The surface this binder covered on nitrogen regulatory protein P-II, from Pseudomonadota, had two neighbouring parts: a helical stretch mixing charged and greasy side chains, and a largely hydrophobic strand with backbone open to hydrogen bonding. The binder was a nanobody, numbered here sequentially along its chain. All structures and binding effects below came from computation, with nothing measured at the bench.

The target sequence: MTTPATKISIVAERFLLPQIERVLEAERVSGYSIFPGGGKGAHGIHPVDGASLVREFSIVKLEAVILDRPAAERIAEALARESFQRHSGIVWLESVEVVRAEKF

The starting nanobody: QVQLQESGGGLEQPGGSLRLSCATSGVTSRIYEIGWYRQAPGKQRELVATFVGERTTEYADFVEGRFTISRDNAKNTVYLQMNGLRPEDTAVYYCHALIDDPRSPSARSYWGQGTQVTVSS

This is the structural model for those sequences.
Amino acid sequence: MTTPATKISIVAERFLLPQIERVLEAERVSGYSIFPGGGKGAHGIHPVDGASLVREFSIVKLEAVILDRPAAERIAEALARESFQRHSGIVWLESVEVVRAEKF
Amino acid sequence: QVQLQESGGGLEQPGGSLRLSCATSGVTSRIYEIGWYRQAPGKQRELVATFVGERTTEYADFVEGRFTISRDNAKNTVYLQMNGLRPEDTAVYYCHALIDDPRSPSARSYWGQGTQVTVSS
Repeated sequence: MTTPATKISIVAERFLLPQIERVLEAERVSGYSIFPGGGKGAHGIHPVDGASLVREFSIVKLEAVILDRPAAERIAEALARESFQRHSGIVWLESVEVVRAEKF
Repeated sequence: QVQLQESGGGLEQPGGSLRLSCATSGVTSRIYEIGWYRQAPGKQRELVATFVGERTTEYADFVEGRFTISRDNAKNTVYLQMNGLRPEDTAVYYCHALIDDPRSPSARSYWGQGTQVTVSS
């Protein structure tokens, strides 16, 4: 048996992690996965800035499955408004079906 | 069970120094990142300094060379040496780690309880 749900996906610079976690936890998201990574953000490429030491920016991807679609939408809107205006980040939502809905 | 335990906070005068310690226990997987965040009252928690992977360090711009992160793998401890303390450094300092989950392709975020640093005039 499957249950409809929403997967929220977030890719952002790592230093935004506590802010992202706070938004998720404010909507009582019971679990989320964190995928550390290296990469390129809209504001994070410094290899072509040859006048100074090159700094790599760490990124993270977070994913959570949320049964309450309105909560997922509120999270996405809050991140876009509060965290991503001044820094690189992207959030998107996907409709999914989950097998073990009581975990979410 | 992973635990992060901070110590070394306290009251200091401007220009003074403190050394924070974060002892880790229960870690059986790779640590992707481990370091320090801080949170002043009414403010968002912000990065101070972190190890990314094995040896790469990152510092927030406000550190301005005053703080140094280091680690002692034999003691499972990460340190933050804070020199040139200023009143605006007053905050709760938190140890944070991203640690590999060996049963999935993801990491887990772990936080310590925090240690108070107060810099007064």

In the starting model, the nanobody's CDR3 loop lay against the target's strand at Ile34, Phe35 and Pro36. Framework residues covered target Phe15, Pro18 and Gln19, while acidic side chains from CDR1 and CDR2 paired with target Arg14. Each candidate was built from, and compared with, the best design so far, called the parent sequence.

The first candidate combined L98Y and S106D in CDR3. Leu98 had rested against target Leu17, Ile34 and Pro36, and Ser106 against target Phe35. The pair probably impaired binding, and by a large predicted margin. No reliable pose emerged. A bulkier ring or a new charge could each have disturbed this greasy patch, but their effects could not be separated.

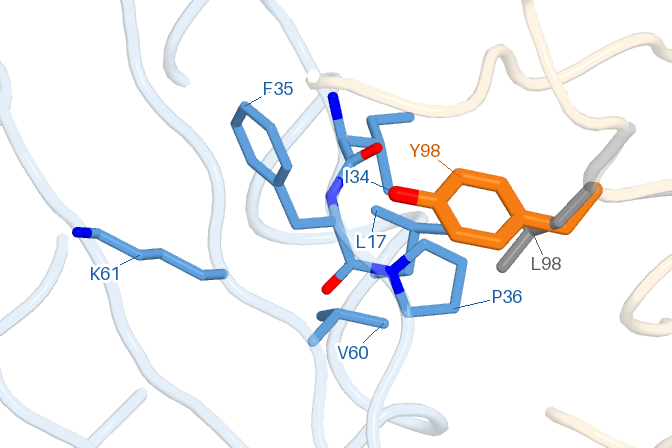
L98Y laid onto the parent's pose near target Leu17, Ile34 and Pro36, with the old side chain gray, the new one orange and target residues blue. The close-ups each come from a single predicted structure, whose polar contacts are dashed; a bond that most other predictions lack is treated as absent in the text.

P105K replaced a CDR3 proline that only grazed target Phe35. With this edit applied, predicted binding stayed about flat, and the parent sequence was kept. The lysine was just as peripheral, and a hydrogen bond lost between binder Tyr37 and target Arg14 carried no evident cost.

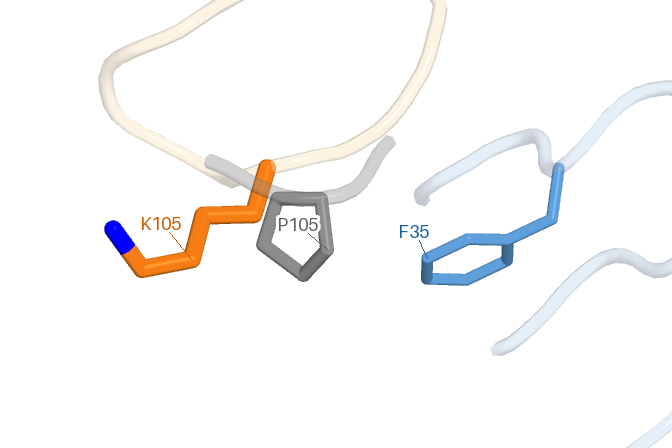
P105K beside target Phe35.

A107I changed a CDR3 alanine that touched target Pro36 and made a backbone-to-backbone hydrogen bond with target Ile34. The computed verdict was a loss, with no dependable pose. Isoleucine branches right next to the backbone, which may have been awkward where the chains ran so close.

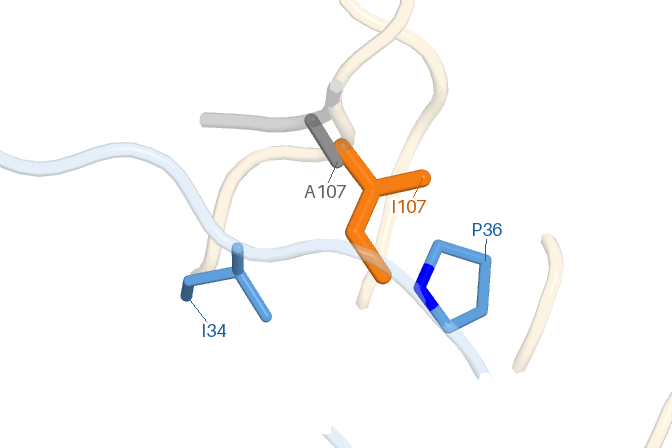
A107I with target Ile34 and Pro36.

In CDR1, Y32K replaced a tyrosine that leaned on target Pro36. Relative to the parent sequence, the modelled interaction was neither clearly stronger nor weaker, and the edit was left behind. Lysine reached the same proline, suggesting that its hydrocarbon stem could stand in for the ring.

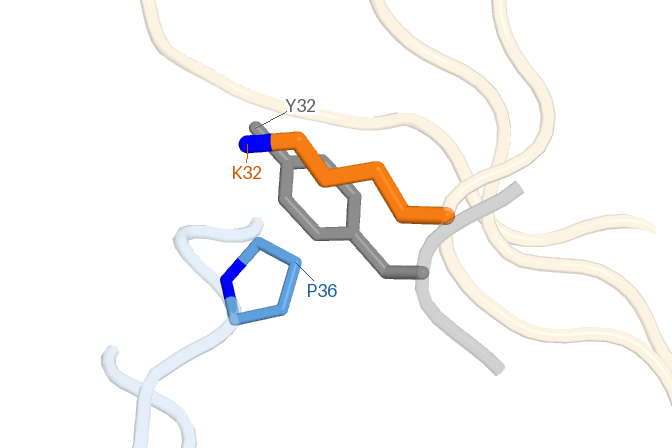
Y32K next to target Pro36.

S106R put a long, positive side chain in place of the small serine lying against target Phe35. It amounted to a downgrade in predicted binding. The nanobody could not be placed with confidence, though a shortage of room beside the strand was a plausible cause.

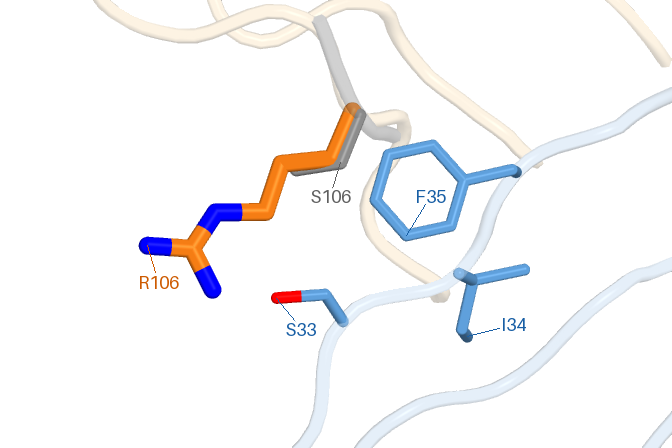
S106R laid onto the parent's pose, with target Ser33, Ile34 and Phe35.

E58W removed a CDR2 glutamate that formed a salt bridge with target Arg14. In this variant, predicted recognition of the target was about equal to the parent's, so it was not adopted. Tryptophan found no lasting contact. The bridge seemed dispensable, perhaps because binder Glu33 also paired with that arginine.

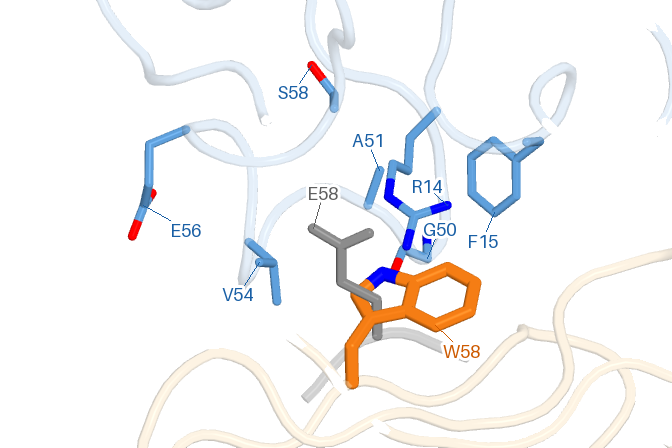
E58W with target residues including Arg14, Phe15 and Ser58.

S106T added just a methyl group to the serine beside target Phe35. The edit probably impaired binding, according to the prediction, and left the pose uncertain. That so modest an addition hurt suggested a tight space, or a loop shape that suited serine.

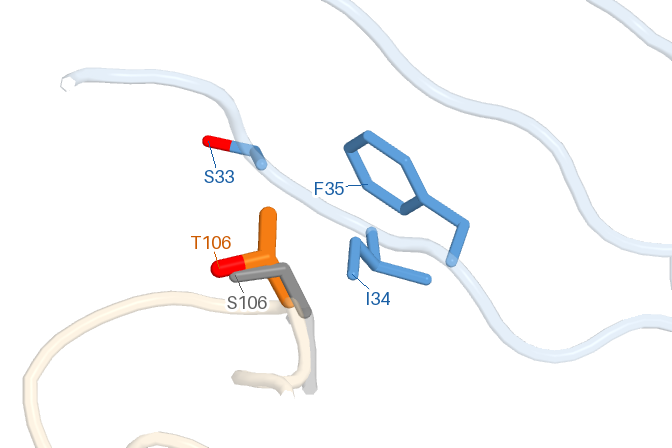
S106T alongside target Ser33, Ile34 and Phe35.

The next candidate paired E33K in CDR1 with Y59L in CDR2. Glu33 had lain against target Arg14 in a salt bridge, while Tyr59 only brushed target Arg55. With both applied, predicted binding fell steeply, and no trustworthy pose remained. Repulsion between lysine and Arg14 was a natural suspect, although Y59L could have contributed.

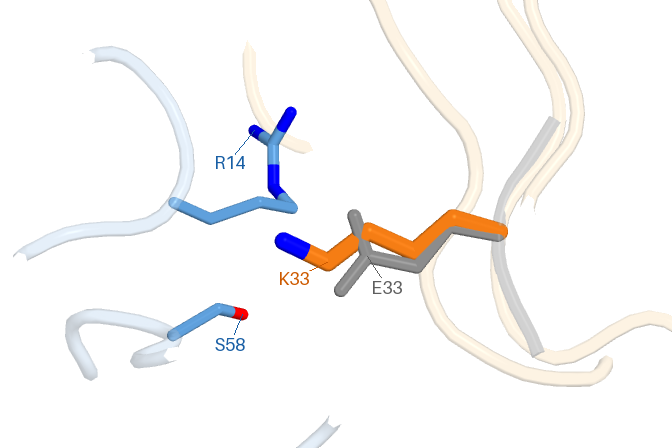
E33K laid onto the parent's pose, near target Arg14 and Ser58.

E33D shortened that same partner of target Arg14 by one carbon while preserving its charge. The computed verdict was a gain, and this candidate became the parent sequence. Aspartate kept both the packing and the salt bridge, while binder Glu58 lost its own bridge to the arginine. The shorter side chain may have fitted more comfortably, though the contacts alone did not explain the gain.

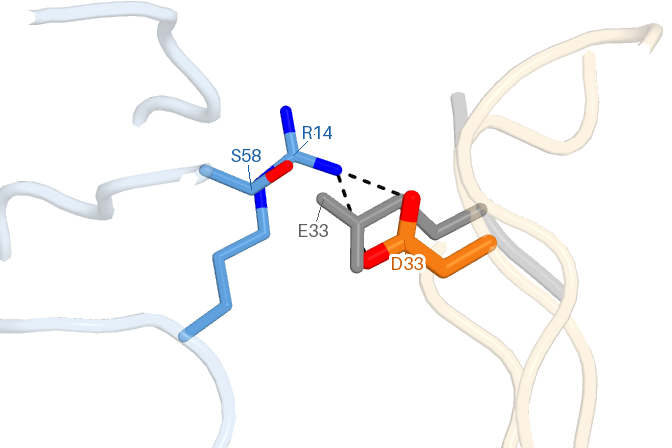
E33D with target Arg14 and Ser58.

R108Y exchanged a CDR3 arginine that had only glancing contact with target Ile34. Relative to the new parent sequence, it made the modelled interaction weaker. Tyrosine made no persistent contact with the target, and so small a change at the interface left the decline unexplained.

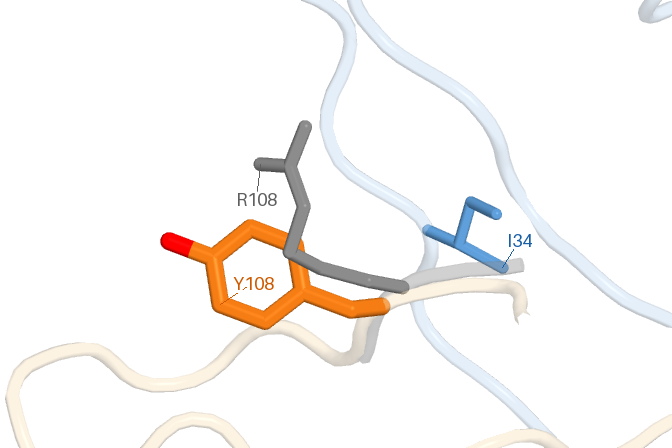
R108Y near target Ile34.

S106F introduced an aromatic ring at the serine, which in this parent touched target Ser33 as well as Phe35. It was a predicted downgrade, with no convincing pose. Neighbouring phenylalanines can pack well together, but here there was probably too little space.

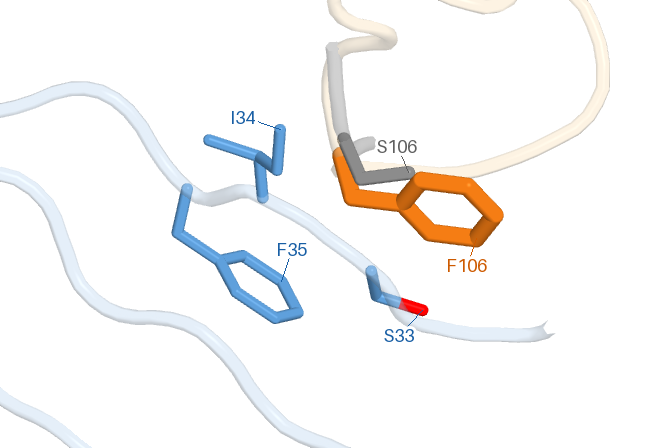
S106F with target Ser33, Ile34 and Phe35.

E58H and L98Y came together. Binder Glu58 was by now hydrogen-bonded to target Ser58, and Leu98 still sat among target Leu17, Ile34 and Pro36. Predicted recognition was far poorer than in the parent sequence, and the pose was unresolved. Both candidates containing L98Y had fared badly, hinting that its larger, hydroxyl-tipped ring was a poor fit, but neither isolated it.

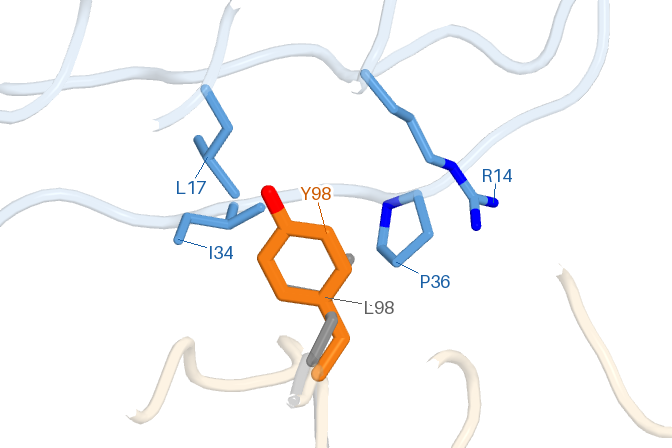
L98Y laid onto the parent's pose, among target Arg14, Leu17, Ile34 and Pro36.

Another candidate joined D33S with G53A. Asp33 held the salt bridge to target Arg14, whereas Gly53 in CDR2 had no regular partner on the target. Together the edits probably improved binding, as computed, and both entered the parent sequence. The binder's new Ser33 scarcely reached Arg14, and Ala53 made no stable contact. However, binder Val52 now packed against the arginine and Glu58 regained its bridge, while binder Gln44 lost a hydrogen bond to target Gln19. CDR2 seemed to have taken over the hold on Arg14, though neither edit could be credited alone.

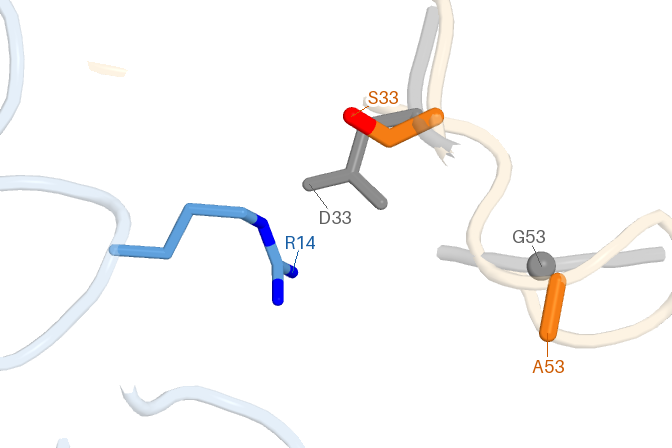
D33S and G53A, shown with target Arg14.

S106F was then tried in this new background, where the serine again lay against target Phe35. With it applied, predicted binding dropped sharply. The ring settled on target Ser33 instead and the nanobody shifted, restoring the bond from binder Gln44 to target Gln19 but parting binder Val52 from target Arg14. Making room for the ring apparently disturbed the wider interface.

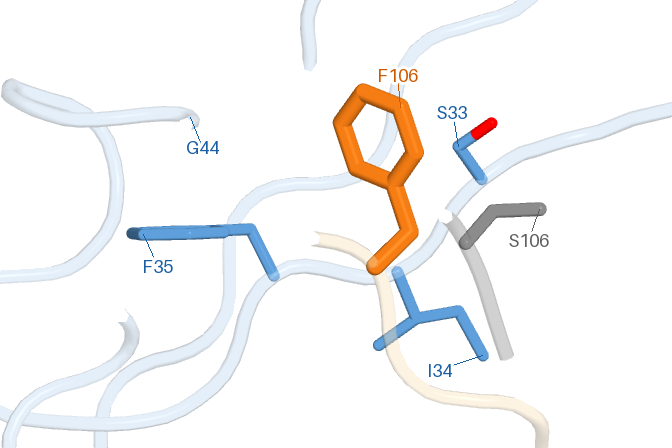
S106F with target Ser33, Ile34, Phe35 and Gly44.

S109A removed the hydroxyl from a CDR3 serine that hydrogen-bonded to target Glu21. Compared with the parent sequence, the modelled interaction became much weaker. Alanine merely skimmed target Glu21 and Ile34. Elsewhere, binder Val52 moved from target Arg14 to Phe57, and binder Gln44 regained its bond to target Gln19. The likeliest cost was depriving the charged Glu21 of a hydrogen-bond donor.

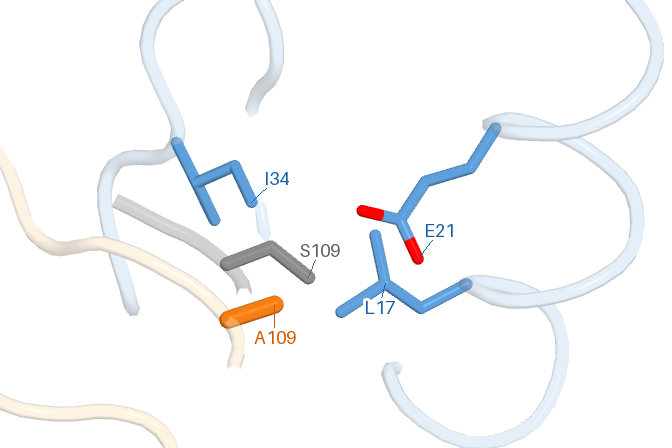
S109A near target Leu17, Glu21 and Ile34.

P105D and A107Y altered CDR3 together. Pro105 sat at the fringe of target Phe35, while Ala107 bonded to the backbone of target Ile34 and touched Pro36. The pair was roughly neutral for predicted binding and was not carried forward. Aspartate stayed peripheral and tyrosine preserved alanine's contacts, so position 107 could apparently hold a large side chain, at least in this company.

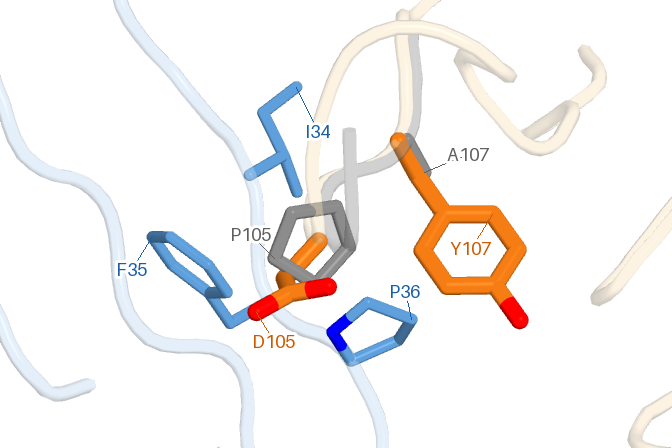
A107Y and P105D beside target Ile34, Phe35 and Pro36.

E58W and A107F replaced, respectively, the glutamate bridging to target Arg14 and the alanine at target Ile34 and Pro36. In this variant, predicted recognition was far poorer than in the parent sequence, with no reliable pose to inspect. E58W had been tolerated earlier, but with the acid at binder position 33 gone, Glu58 may have mattered more. The phenylalanine could also have been responsible.

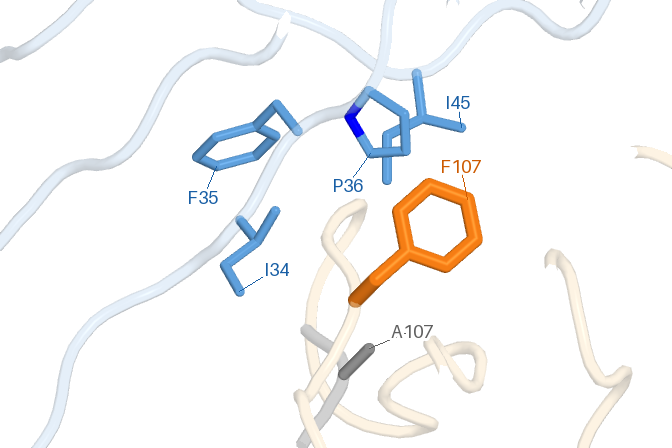
A107F with target Ile34, Phe35, Pro36 and Ile45.

A107M gave a long, flexible side chain to that same alanine beside target Ile34 and Pro36. The computed verdict was a gain, and the edit was kept. Methionine retained the backbone hydrogen bond and spread across target Ile34, Phe35 and Pro36. Binder Val52 and Ala53 also gained contact with target Phe57, and binder Gln44 bonded to target Gln19 again. An unbranched chain could probably follow the strand in a way that isoleucine could not.

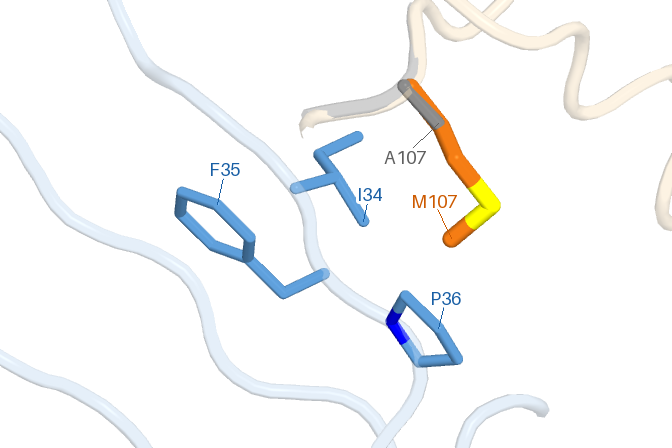
A107M with target Ile34, Phe35 and Pro36.

That candidate was the best overall, differing from the start by E33S, G53A and A107M. It was predicted to be a far better binder than the starting nanobody, although confidence in its modelled interface was only moderate.

The final sequence: QVQLQESGGGLEQPGGSLRLSCATSGVTSRIYSIGWYRQAPGKQRELVATFVAERTTEYADFVEGRFTISRDNAKNTVYLQMNGLRPEDTAVYYCHALIDDPRSPSMRSYWGQGTQVTVSS

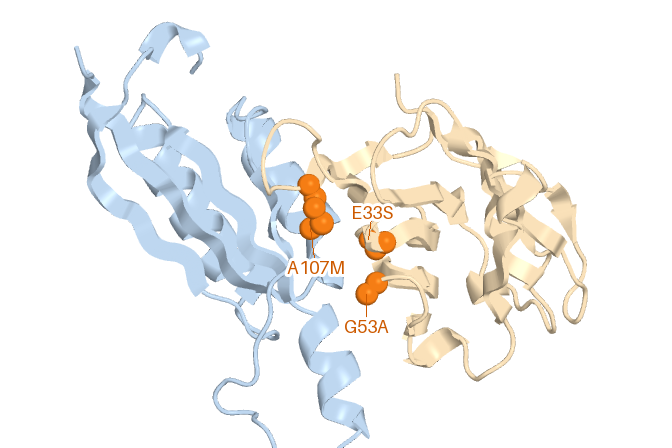
The whole final complex, with the target pale blue, the binder pale orange and the side chains that differ from the start as orange spheres.

Along the target's strand, the predictions favored a close-fitting CDR3. Binder position 107 did best with flexible, hydrophobic methionine, its backbone bonded to target Ile34. Position 106 favored small serine, since every candidate that replaced it lost ground. Leucine at 98 was worth keeping against target Leu17 and Ile34, as was arginine at 108 for less obvious reasons, while binder positions 32 and 105 tolerated the changes tried.

On the helical side, the predictions favored a hydroxyl at binder position 109 for target Glu21. Around target Arg14, the best arrangement combined the binder's small Ser33 and Ala53 with hydrophobic Val52 and acidic Glu58. The framework's Tyr37, Gln44, Arg45, Leu47 and Trp111 covered target Phe15, Pro18, Gln19 and Glu21, though no edit tested them. The clearest things to avoid were extra bulk at 106, isoleucine at 107 and loss of the hydroxyl at 109. Paired edits also cautioned against tyrosine at 98, a positive charge at 33, and leaving target Arg14 without an acidic partner.